# An antibody Fv against a helix-turn-helix protein

The binder covers a mostly helical surface where aromatic and aliphatic side chains lie among charged ones. That surface belongs to a helix-turn-helix DNA binding domain protein from an unclassified member of the Caudoviricetes. All structures and binding outcomes here come from computation, and none has been measured.

Target sequence: MDQPVTPVVSAAFDNPEEGTTATVDRLVMAASYWKISDSALRTLIYLTALACSSDKVISMTVPTADLDELERRGLARRDASRSDRVVLL

Starting Fv: VH: EVQLVQSGAEVKKPGSSVKVSCKASGGLSSDVIINWVRQAPGQGLEWMGGIFLLYGKTNYAQKFQGRVTITADESTSTAYMELSSLRSEDTAVYFCARTRPGDDDDNYIWGQGTMVTVSS VL: QSVLTQPPSASGTPGLRVTISCSGSSSNSGLGVVNWYQHLPGTAPKLLIHSNDKRASGVPDRFSGSKSGTSASLAISGLQSEDEADYYCAAERPLYFAWVFGGGTKLTVL

Folding the sequences together gives this model.
């Protein structure tokens, strides 16, 4: 059975300037310190690329479990009003 | 099993510096952060800063920015915290703590503490 | 700078349940990963709860933690006299790998 998926139409950094300058550090922390799953790390990379692009118009789907893991670790959250919008923290 | 052993108590004069060591008896892996936390008499726990060993990247609490320097020597498995321009309110017990998130019992290991007294 | 808010004191009756709250100063930043410590001054803090709700090894199952949004809670059921201590929440933030401590809660068992 396939895992549940969540559509994502946008991602943004909570603090755009800080998030952009810390992109590599964020991924290293996620992988090496927090040791999130390989699936969640791949999802975080995709969300980071989405947040860094100024021309996003294409939605994607990600495993819901990955978003749950990222949110539990404080690495991301879903927008309170729209679950298809993600903020990278 | 990893234990953190800190250097002994120190008595310092105002305006001087102190450097506290924290040695990991079982070695240090690169995937950990060494944090420094202090408690002044009658006060709560206060995070001062930490170092992520993979990069040697440091982060300091704003209150201590410019006065604290945290370093590590991986060859000796020892981390250091140096606090400069000491004042009487810096009298405290200073702890190091090694952290690594996860389910293992040894994810959060604390040193025994080092008393630093600042008096004239 | 973010500060975690805890009640400065709490009290409970032996055998009953007490909860200690921990909340962030801003709903925008969230709490990150929350840990709970039992602390007697002059000694190293003892980890009770890590990863928001995971009990550390050797900690009795009457201790439990939870986190929701910008708040976290430590619950102690079956309260015993040896539970008298200071209790601190601490949040780990992913980007900064920084800890933010709560002000601590002095628990009295009556």

Numbering runs sequentially along each chain and follows no antibody scheme. Each candidate is compared with the parent, the best design up to that point.

## CDR-H2 and the aromatic patch

Heavy-chain Lys57 forms a salt bridge with target Asp25, and light-chain Asn28 grazes target Asp14. Does mutating Lys57 to Leu and Asn28 to Asp damage the interface?

Prediction: No, binding likely holds, and the parent stays. Leu57 still rests against Asp25, while Asp28 makes no lasting contact. The salt bridge appears dispensable.

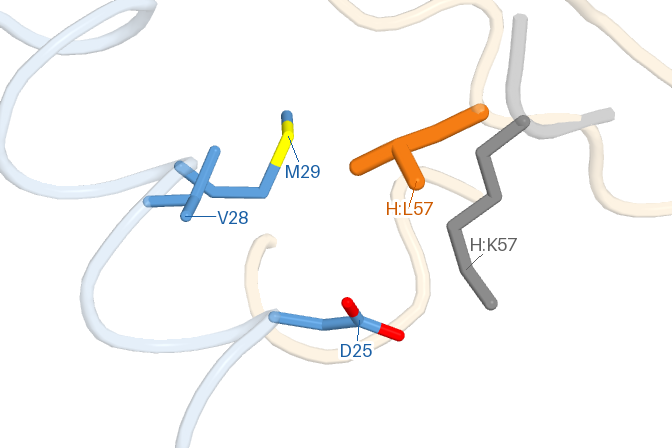
Heavy-chain Lys57 to Leu near target Asp25, Val28 and Met29, with the old side chain gray, the new one orange and the target's residues blue. These views use one predicted model apiece and draw its polar contacts as dashes; the text counts only contacts that most of the models share.

Heavy-chain Ile33 lies against target Tyr33, and heavy-chain Pro101 against target Tyr33 and Trp34. Before ordering Ile33 to Asn with Pro101 to Trp, should we expect harm?

Prediction: Yes, binding is expected to suffer, and both are dropped. The complex cannot be placed with confidence, so the new contacts are unknown. Lost hydrophobic packing or crowding by the tryptophan could be responsible.

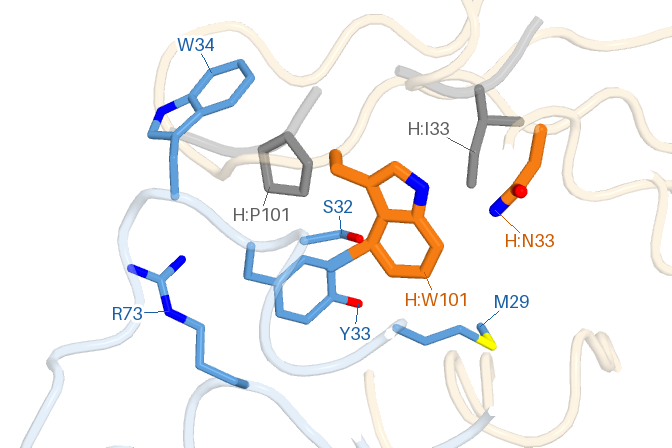
Heavy-chain Pro101 to Trp and Ile33 to Asn near target Tyr33 and Trp34.

## Around the CDR-L3 loop

Light-chain Pro94 sits against target Trp34, Gly74 and Leu75, while light-chain Leu31 has no stable contact. How does binding shift, if at all, with Pro94 to Ser and Leu31 to Ser?

Prediction: Modelled binding shifts upward, and this becomes the parent. Ser94 hydrogen-bonds to the backbone of target Arg73 and uses its own backbone to bond with Trp34. Ser31 brushes target Gly74 and Leu89, and light-chain Ser51 gains a hydrogen bond to Arg73. Unlike proline, serine can donate hydrogen bonds, which plausibly helps, though the two mutations are not separated.

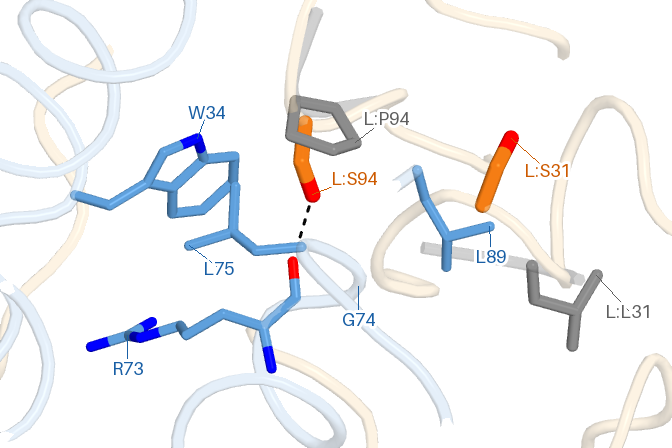
Light-chain Pro94 to Ser and Leu31 to Ser near target Trp34, Arg73, Gly74 and Leu75.

Heavy-chain Leu54 skims target Val28 and Ser32, and light-chain Ser94 bonds to target Trp34 and Arg73. What is the expected outcome of Leu54 to Tyr with Ser94 to Tyr?

Prediction: Binding is likely impaired, so the parent stands. Both tyrosines add packing, but the backbone bond to Trp34 disappears, as do hydrogen bonds from light-chain Ser51 and Asn52 to target Arg73 and Arg72. The ring at 94 may push the light chain out of position.

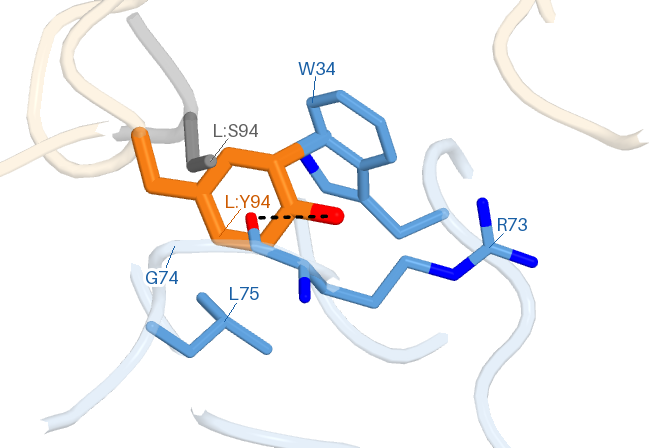
Light-chain Ser94 to Tyr beside target Trp34, Arg73, Gly74 and Leu75.

Heavy-chain Thr99 hydrogen-bonds to target Tyr33, and light-chain Tyr96 leans on target Glu18. Do Thr99 to Ile and Tyr96 to Leu weaken the interface?

Prediction: Yes, binding likely suffers, and neither is kept. Ile99 only grazes Tyr33, and Leu96 hardly reaches target Glu18 and Arg26. Isoleucine lacks a hydroxyl, so the lost hydrogen bond is a reasonable suspect.

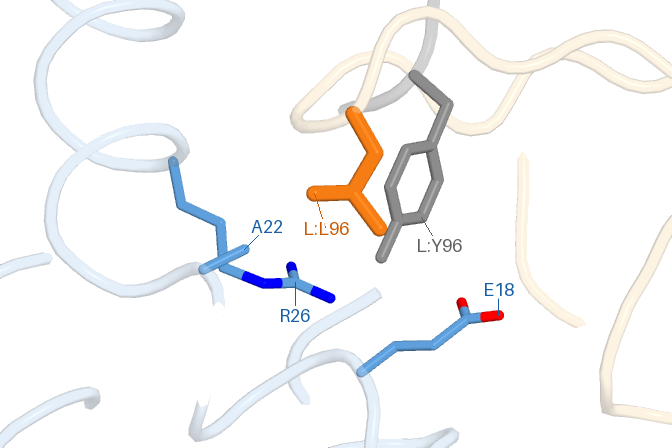
Light-chain Tyr96 to Leu near target Glu18, Ala22 and Arg26.

## Along the target helix and its neighboring loops

Heavy-chain Phe52 spans target Met29, Ser32 and Tyr33, whereas light-chain Ser29 has no regular partner. Would ordering Phe52 to Leu with Ser29 to Ile cost any binding?

Prediction: No, the computed effect is essentially neutral, and the parent is retained. Leu52 keeps only a faint contact with Met29, and Ile29 finds no partner. The contacts do not explain why losing so much packing is tolerated.

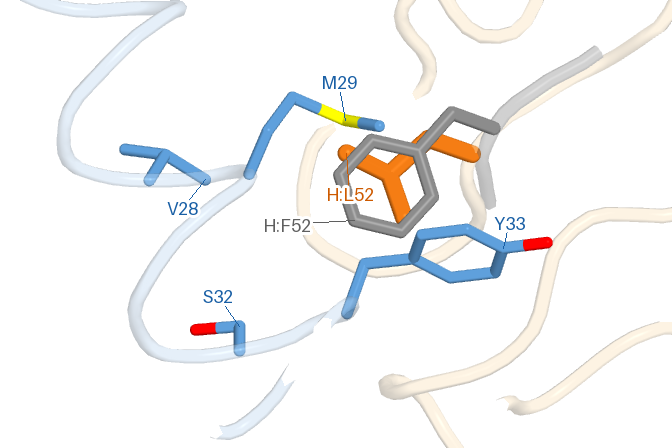
Heavy-chain Phe52 to Leu near target Met29, Ser32 and Tyr33.

Heavy-chain Tyr55 rests on target Val28, and light-chain Leu95 on target Ala22 and Arg26. Which way does binding move with Tyr55 to Thr and Leu95 to Arg?

Prediction: Expected binding rises, and both mutations pass to the new parent. Thr55 scarcely meets Val28. Arg95 forms a salt bridge with target Glu18 and lies against target Arg26 and Leu89. Its long reach and charge pairing may outweigh repulsion from Arg26.

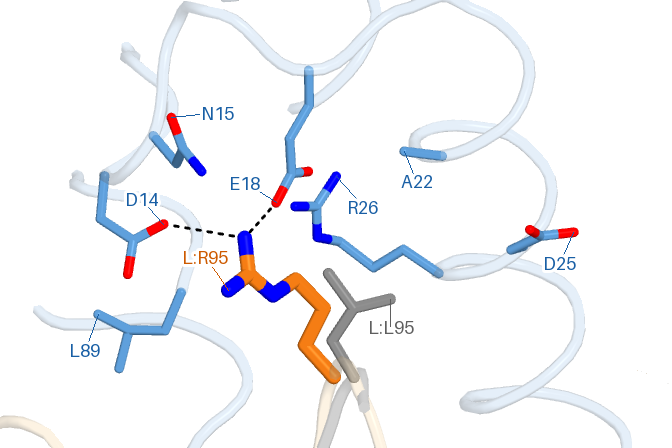
Light-chain Leu95 to Arg among target Glu18, Ala22, Arg26 and Leu89.

Light-chain Gly30 brushes target Leu89, and light-chain Ser94 still bonds to target Trp34 and Arg73. How do Gly30 to Leu and Ser94 to Glu compare with the parent?

Prediction: Binding is likely weaker, and the candidate is set aside. Leu30 makes no lasting contact. Glu94 packs against target Trp34, Gly74 and Leu75 but loses both hydrogen bonds, and those from light-chain Ser51 and Asn52 also go. A long, charged side chain seems ill suited to this partly hydrophobic spot.

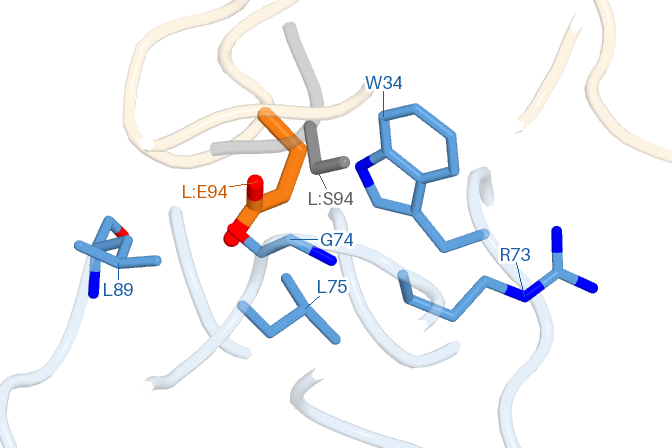
Light-chain Ser94 to Glu beside target Trp34, Arg73, Gly74 and Leu75.

Heavy-chain Leu54 lightly meets target Val28 and Ser32, while heavy-chain Asn107 has no steady partner. Is the interface damaged by Leu54 to Phe with Asn107 to Glu?

Prediction: No, binding likely benefits, and this is the new parent. Phe54 settles on Ser32, and Glu107 makes no stable contact. Heavy-chain Asp106 gains a salt bridge to target Arg73, and the heavy-chain Gly102 backbone bonds to the same arginine, although light-chain contacts with target Tyr33, Trp34 and Arg72 are lost. The gain may come from CDR-H3 engaging Arg73, but neither mutation can be credited alone.

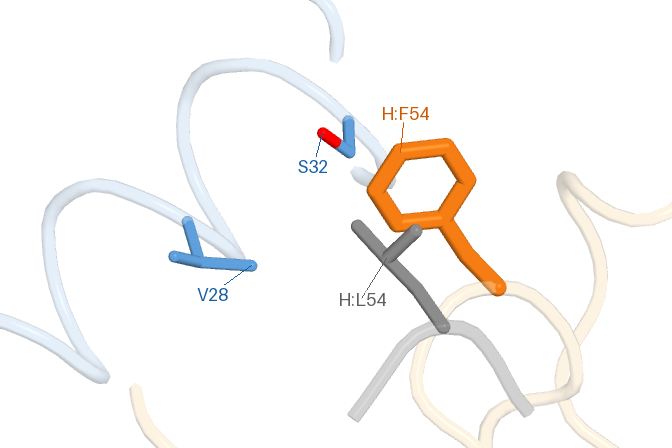
Heavy-chain Leu54 to Phe near target Val28 and Ser32.

Heavy-chain Thr55 just reaches target Val28, and light-chain Ser29 remains without a partner. If we order Thr55 to Tyr with Ser29 to Ile, does binding suffer?

Prediction: No, modelled binding is about the same, so the parent stays. Tyr55 packs on Val28 and hydrogen-bonds to target Asp25, while Ile29 again has no steady contact. Position 55 seems permissive, which suggests that light-chain Arg95 drove the earlier gain they shared.

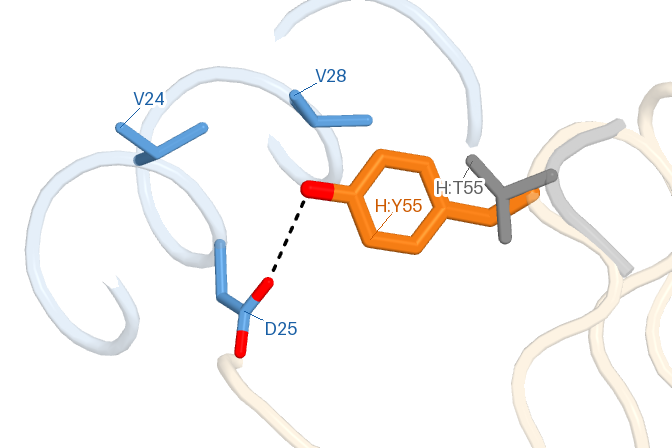
Heavy-chain Thr55 to Tyr near target Val24, Asp25 and Val28.

## From target Tyr33 to Arg73

Heavy-chain Asp31 forms a salt bridge with target Lys35, and light-chain Ser51 lightly contacts target Arg72 and Arg73. How does binding respond to Asp31 to Asn with Ser51 to Thr?

Prediction: Computed binding shifts downward, and both are discarded. Asn31 loses the salt bridge and merely skims target Ser32 and Tyr33, while Thr51 presses on Arg72. Removing the charge opposite Lys35 is a plausible cause, though the added methyl at 51 may contribute.

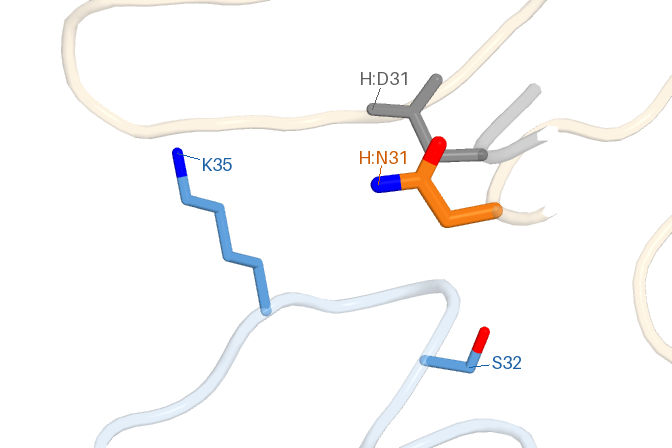
Heavy-chain Asp31 to Asn near target Ser32 and Lys35.

Heavy-chain Ile33 packs against target Tyr33, and light-chain Ser31 brushes target Asp14, Gly74 and Leu89. What should we expect from Ile33 to Trp with Ser31 to Gly?

Prediction: Binding is likely impaired relative to the parent, which stays. Trp33 still meets the tyrosine, and Gly31 no longer reaches Asp14. Several light-chain contacts return, but heavy-chain Gly102 and Asp106 release target Arg73. The larger ring may alter how the Fv sits.

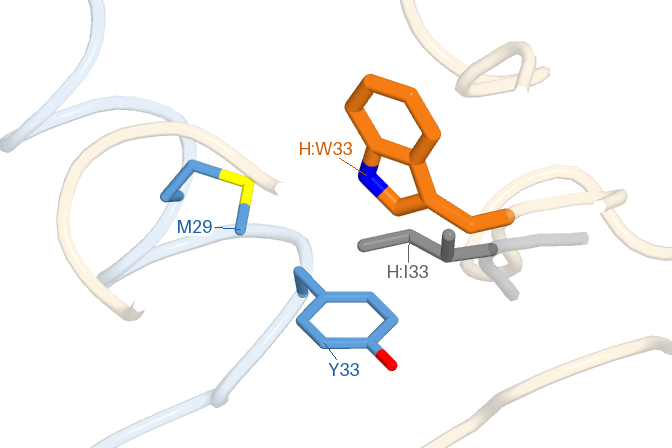
Heavy-chain Ile33 to Trp near target Met29 and Tyr33.

Heavy-chain Pro101 lies on target Tyr33 and Trp34, and light-chain Ser31 sits loosely by target Asp14, Gly74 and Leu89. Do Pro101 to Lys and Ser31 to Lys harm the interface?

Prediction: No, binding likely holds, and the parent is unchanged. Lys101 keeps both aromatic contacts, probably through its aliphatic stem, and its backbone bonds to target Lys35. Lys31 forms a salt bridge with Asp14, yet the pair brings no net gain.

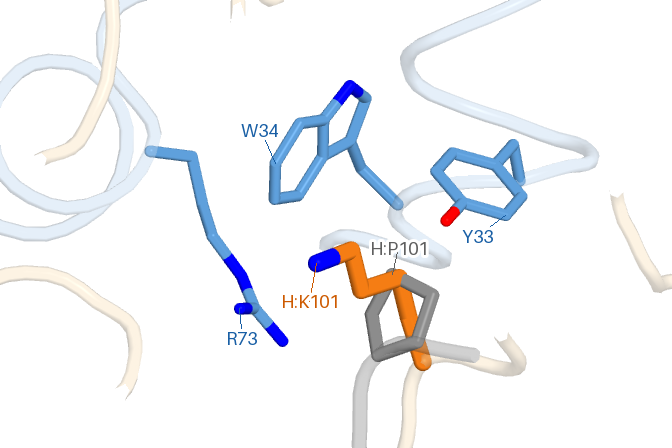
Heavy-chain Pro101 to Lys near target Tyr33, Trp34 and Arg73.

Heavy-chain Phe52 covers target Met29, Ser32 and Tyr33, and light-chain Ser51 grazes target Arg72 and Arg73. Before Phe52 to Gln and Ser51 to Trp go on order, do they hurt binding?

Prediction: Yes, expected binding falls sharply, and the candidate is dropped. Gln52 trades its packing for a hydrogen bond to Ser32. Trp51 lies against Arg73, which loses its CDR-H3 partners, and light-chain Arg95 loses a hydrogen bond to the backbone of target Leu89. Since leucine is tolerated at 52, polarity there or bulk at 51 is a likelier cause than the missing ring.

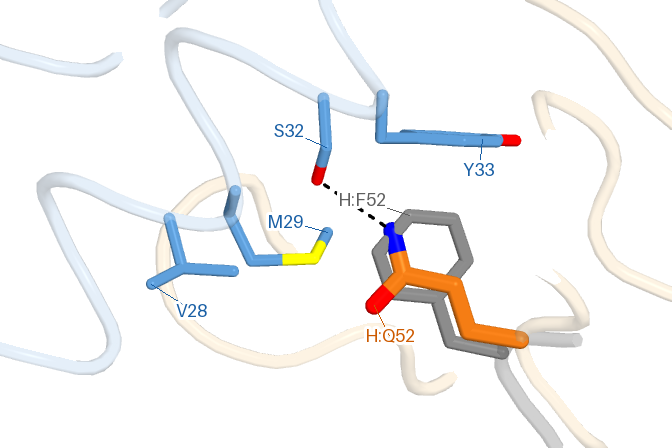
Heavy-chain Phe52 to Gln near target Met29, Ser32 and Tyr33.

Heavy-chain Ile33 contacts target Tyr33, and light-chain Lys54 just reaches target Arg72. Does binding shift with Ile33 to Tyr and Lys54 to Glu?

Prediction: Modelled binding declines, so the parent stands. Glu54 forms no salt bridge with Arg72. The new tyrosine adds packing on target Met29, but heavy-chain Arg100 comes near the like-charged target Lys35, and the CDR-H3 bonds to target Arg73 and the light-chain Arg95 bond to target Leu89 vanish. A ring at 33 again seems to displace other contacts.

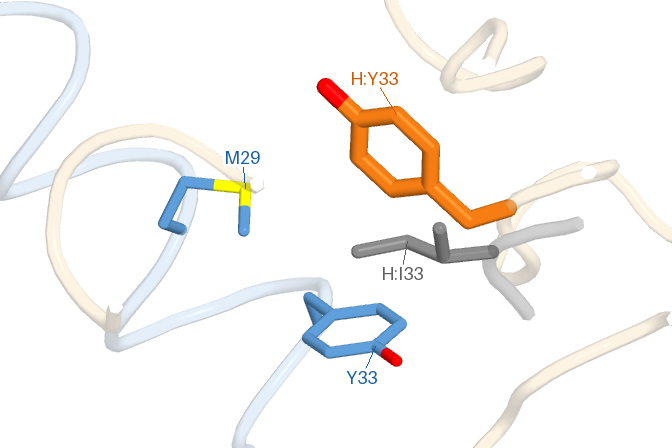
Heavy-chain Ile33 to Tyr near target Met29 and Tyr33.

Heavy-chain Ile33 rests on target Tyr33, and light-chain Ser94 bonds to target Trp34 and Arg73. What outcome is expected for Ile33 to Phe with Ser94 to Thr?

Prediction: Binding is likely far weaker, and neither is kept. Phe33 reaches target Met29, with the same repulsion and lost bonds seen with tyrosine. Thr94 keeps the bond to Arg73 but loses the backbone bond to Trp34. Both positions may be short of room.

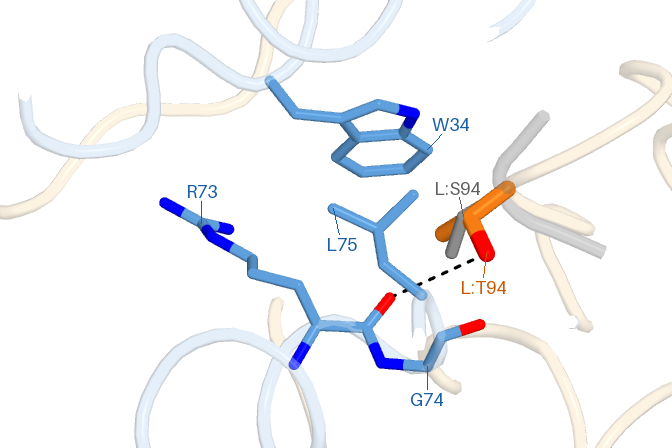
Light-chain Ser94 to Thr beside target Trp34, Arg73, Gly74 and Leu75.

The heavy-chain Gly102 backbone bonds to target Arg73, and light-chain Tyr96 now only skims target Glu18 and Met29. Do Gly102 to Thr and Tyr96 to Thr damage the interface?

Prediction: No, binding likely benefits, and both are carried forward. Thr102 keeps the backbone bond, and Thr96 has no stable contact. The contacts do not explain the gain, though replacing glycine may stiffen CDR-H3.

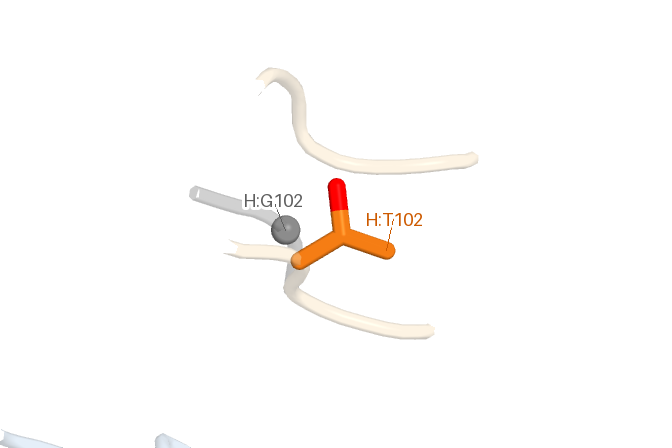
Heavy-chain Gly102 to Thr, with no target residue close enough to be drawn.

## What this target wants from a binder

That last candidate is the best overall, with a confidently modelled interface and predicted binding far better than the start. It carries heavy-chain Leu54 to Phe, Tyr55 to Thr, Gly102 to Thr and Asn107 to Glu, plus light-chain Leu31 to Ser, Pro94 to Ser, Leu95 to Arg and Tyr96 to Thr.

Final Fv: VH: EVQLVQSGAEVKKPGSSVKVSCKASGGLSSDVIINWVRQAPGQGLEWMGGIFLFTGKTNYAQKFQGRVTITADESTSTAYMELSSLRSEDTAVYFCARTRPTDDDDEYIWGQGTMVTVSS VL: QSVLTQPPSASGTPGLRVTISCSGSSSNSGSGVVNWYQHLPGTAPKLLIHSNDKRASGVPDRFSGSKSGTSASLAISGLQSEDEADYYCAAERSRTFAWVFGGGTKLTVL

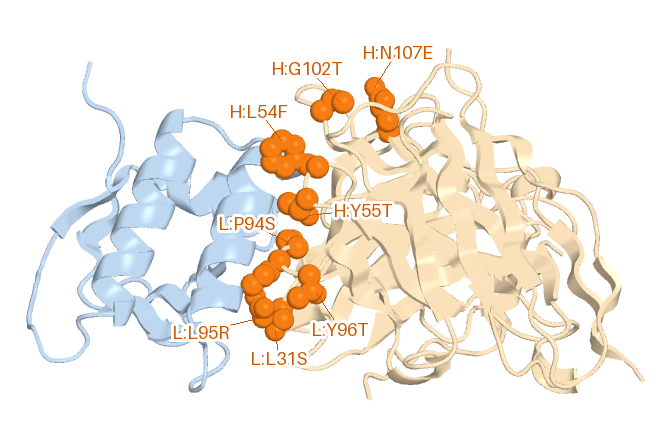
The whole final complex, with the target pale blue, the binder pale orange and side chains that differ from the start as orange spheres.

Because mutations come in pairs, preferences at single positions are inferences. Around target Met29, Ser32, Tyr33 and Trp34, the predictions favor well-fitted nonpolar packing: heavy-chain Ile33, Phe or Leu at 52, Phe54, and Pro or Lys at 101, with the heavy-chain Thr99 hydroxyl bonding to Tyr33. They favor a small, polar serine at light-chain 94, bonding to target Trp34 and Arg73, and a long arginine at light-chain 95, reaching target Arg26 and Leu89.

The target's basic residues appear to want acidic partners, heavy-chain Asp31 for Lys35 and heavy-chain Asp106 for Arg73, which also bonds to the backbone of heavy-chain 102. Heavy-chain 55 and 57 look forgiving. The predictions disfavor aromatic rings or asparagine at heavy-chain 33, glutamine at heavy-chain 52, and side chains larger than serine at light-chain 51 or 94, especially where added packing costs the bonds to target Trp34 and Arg73.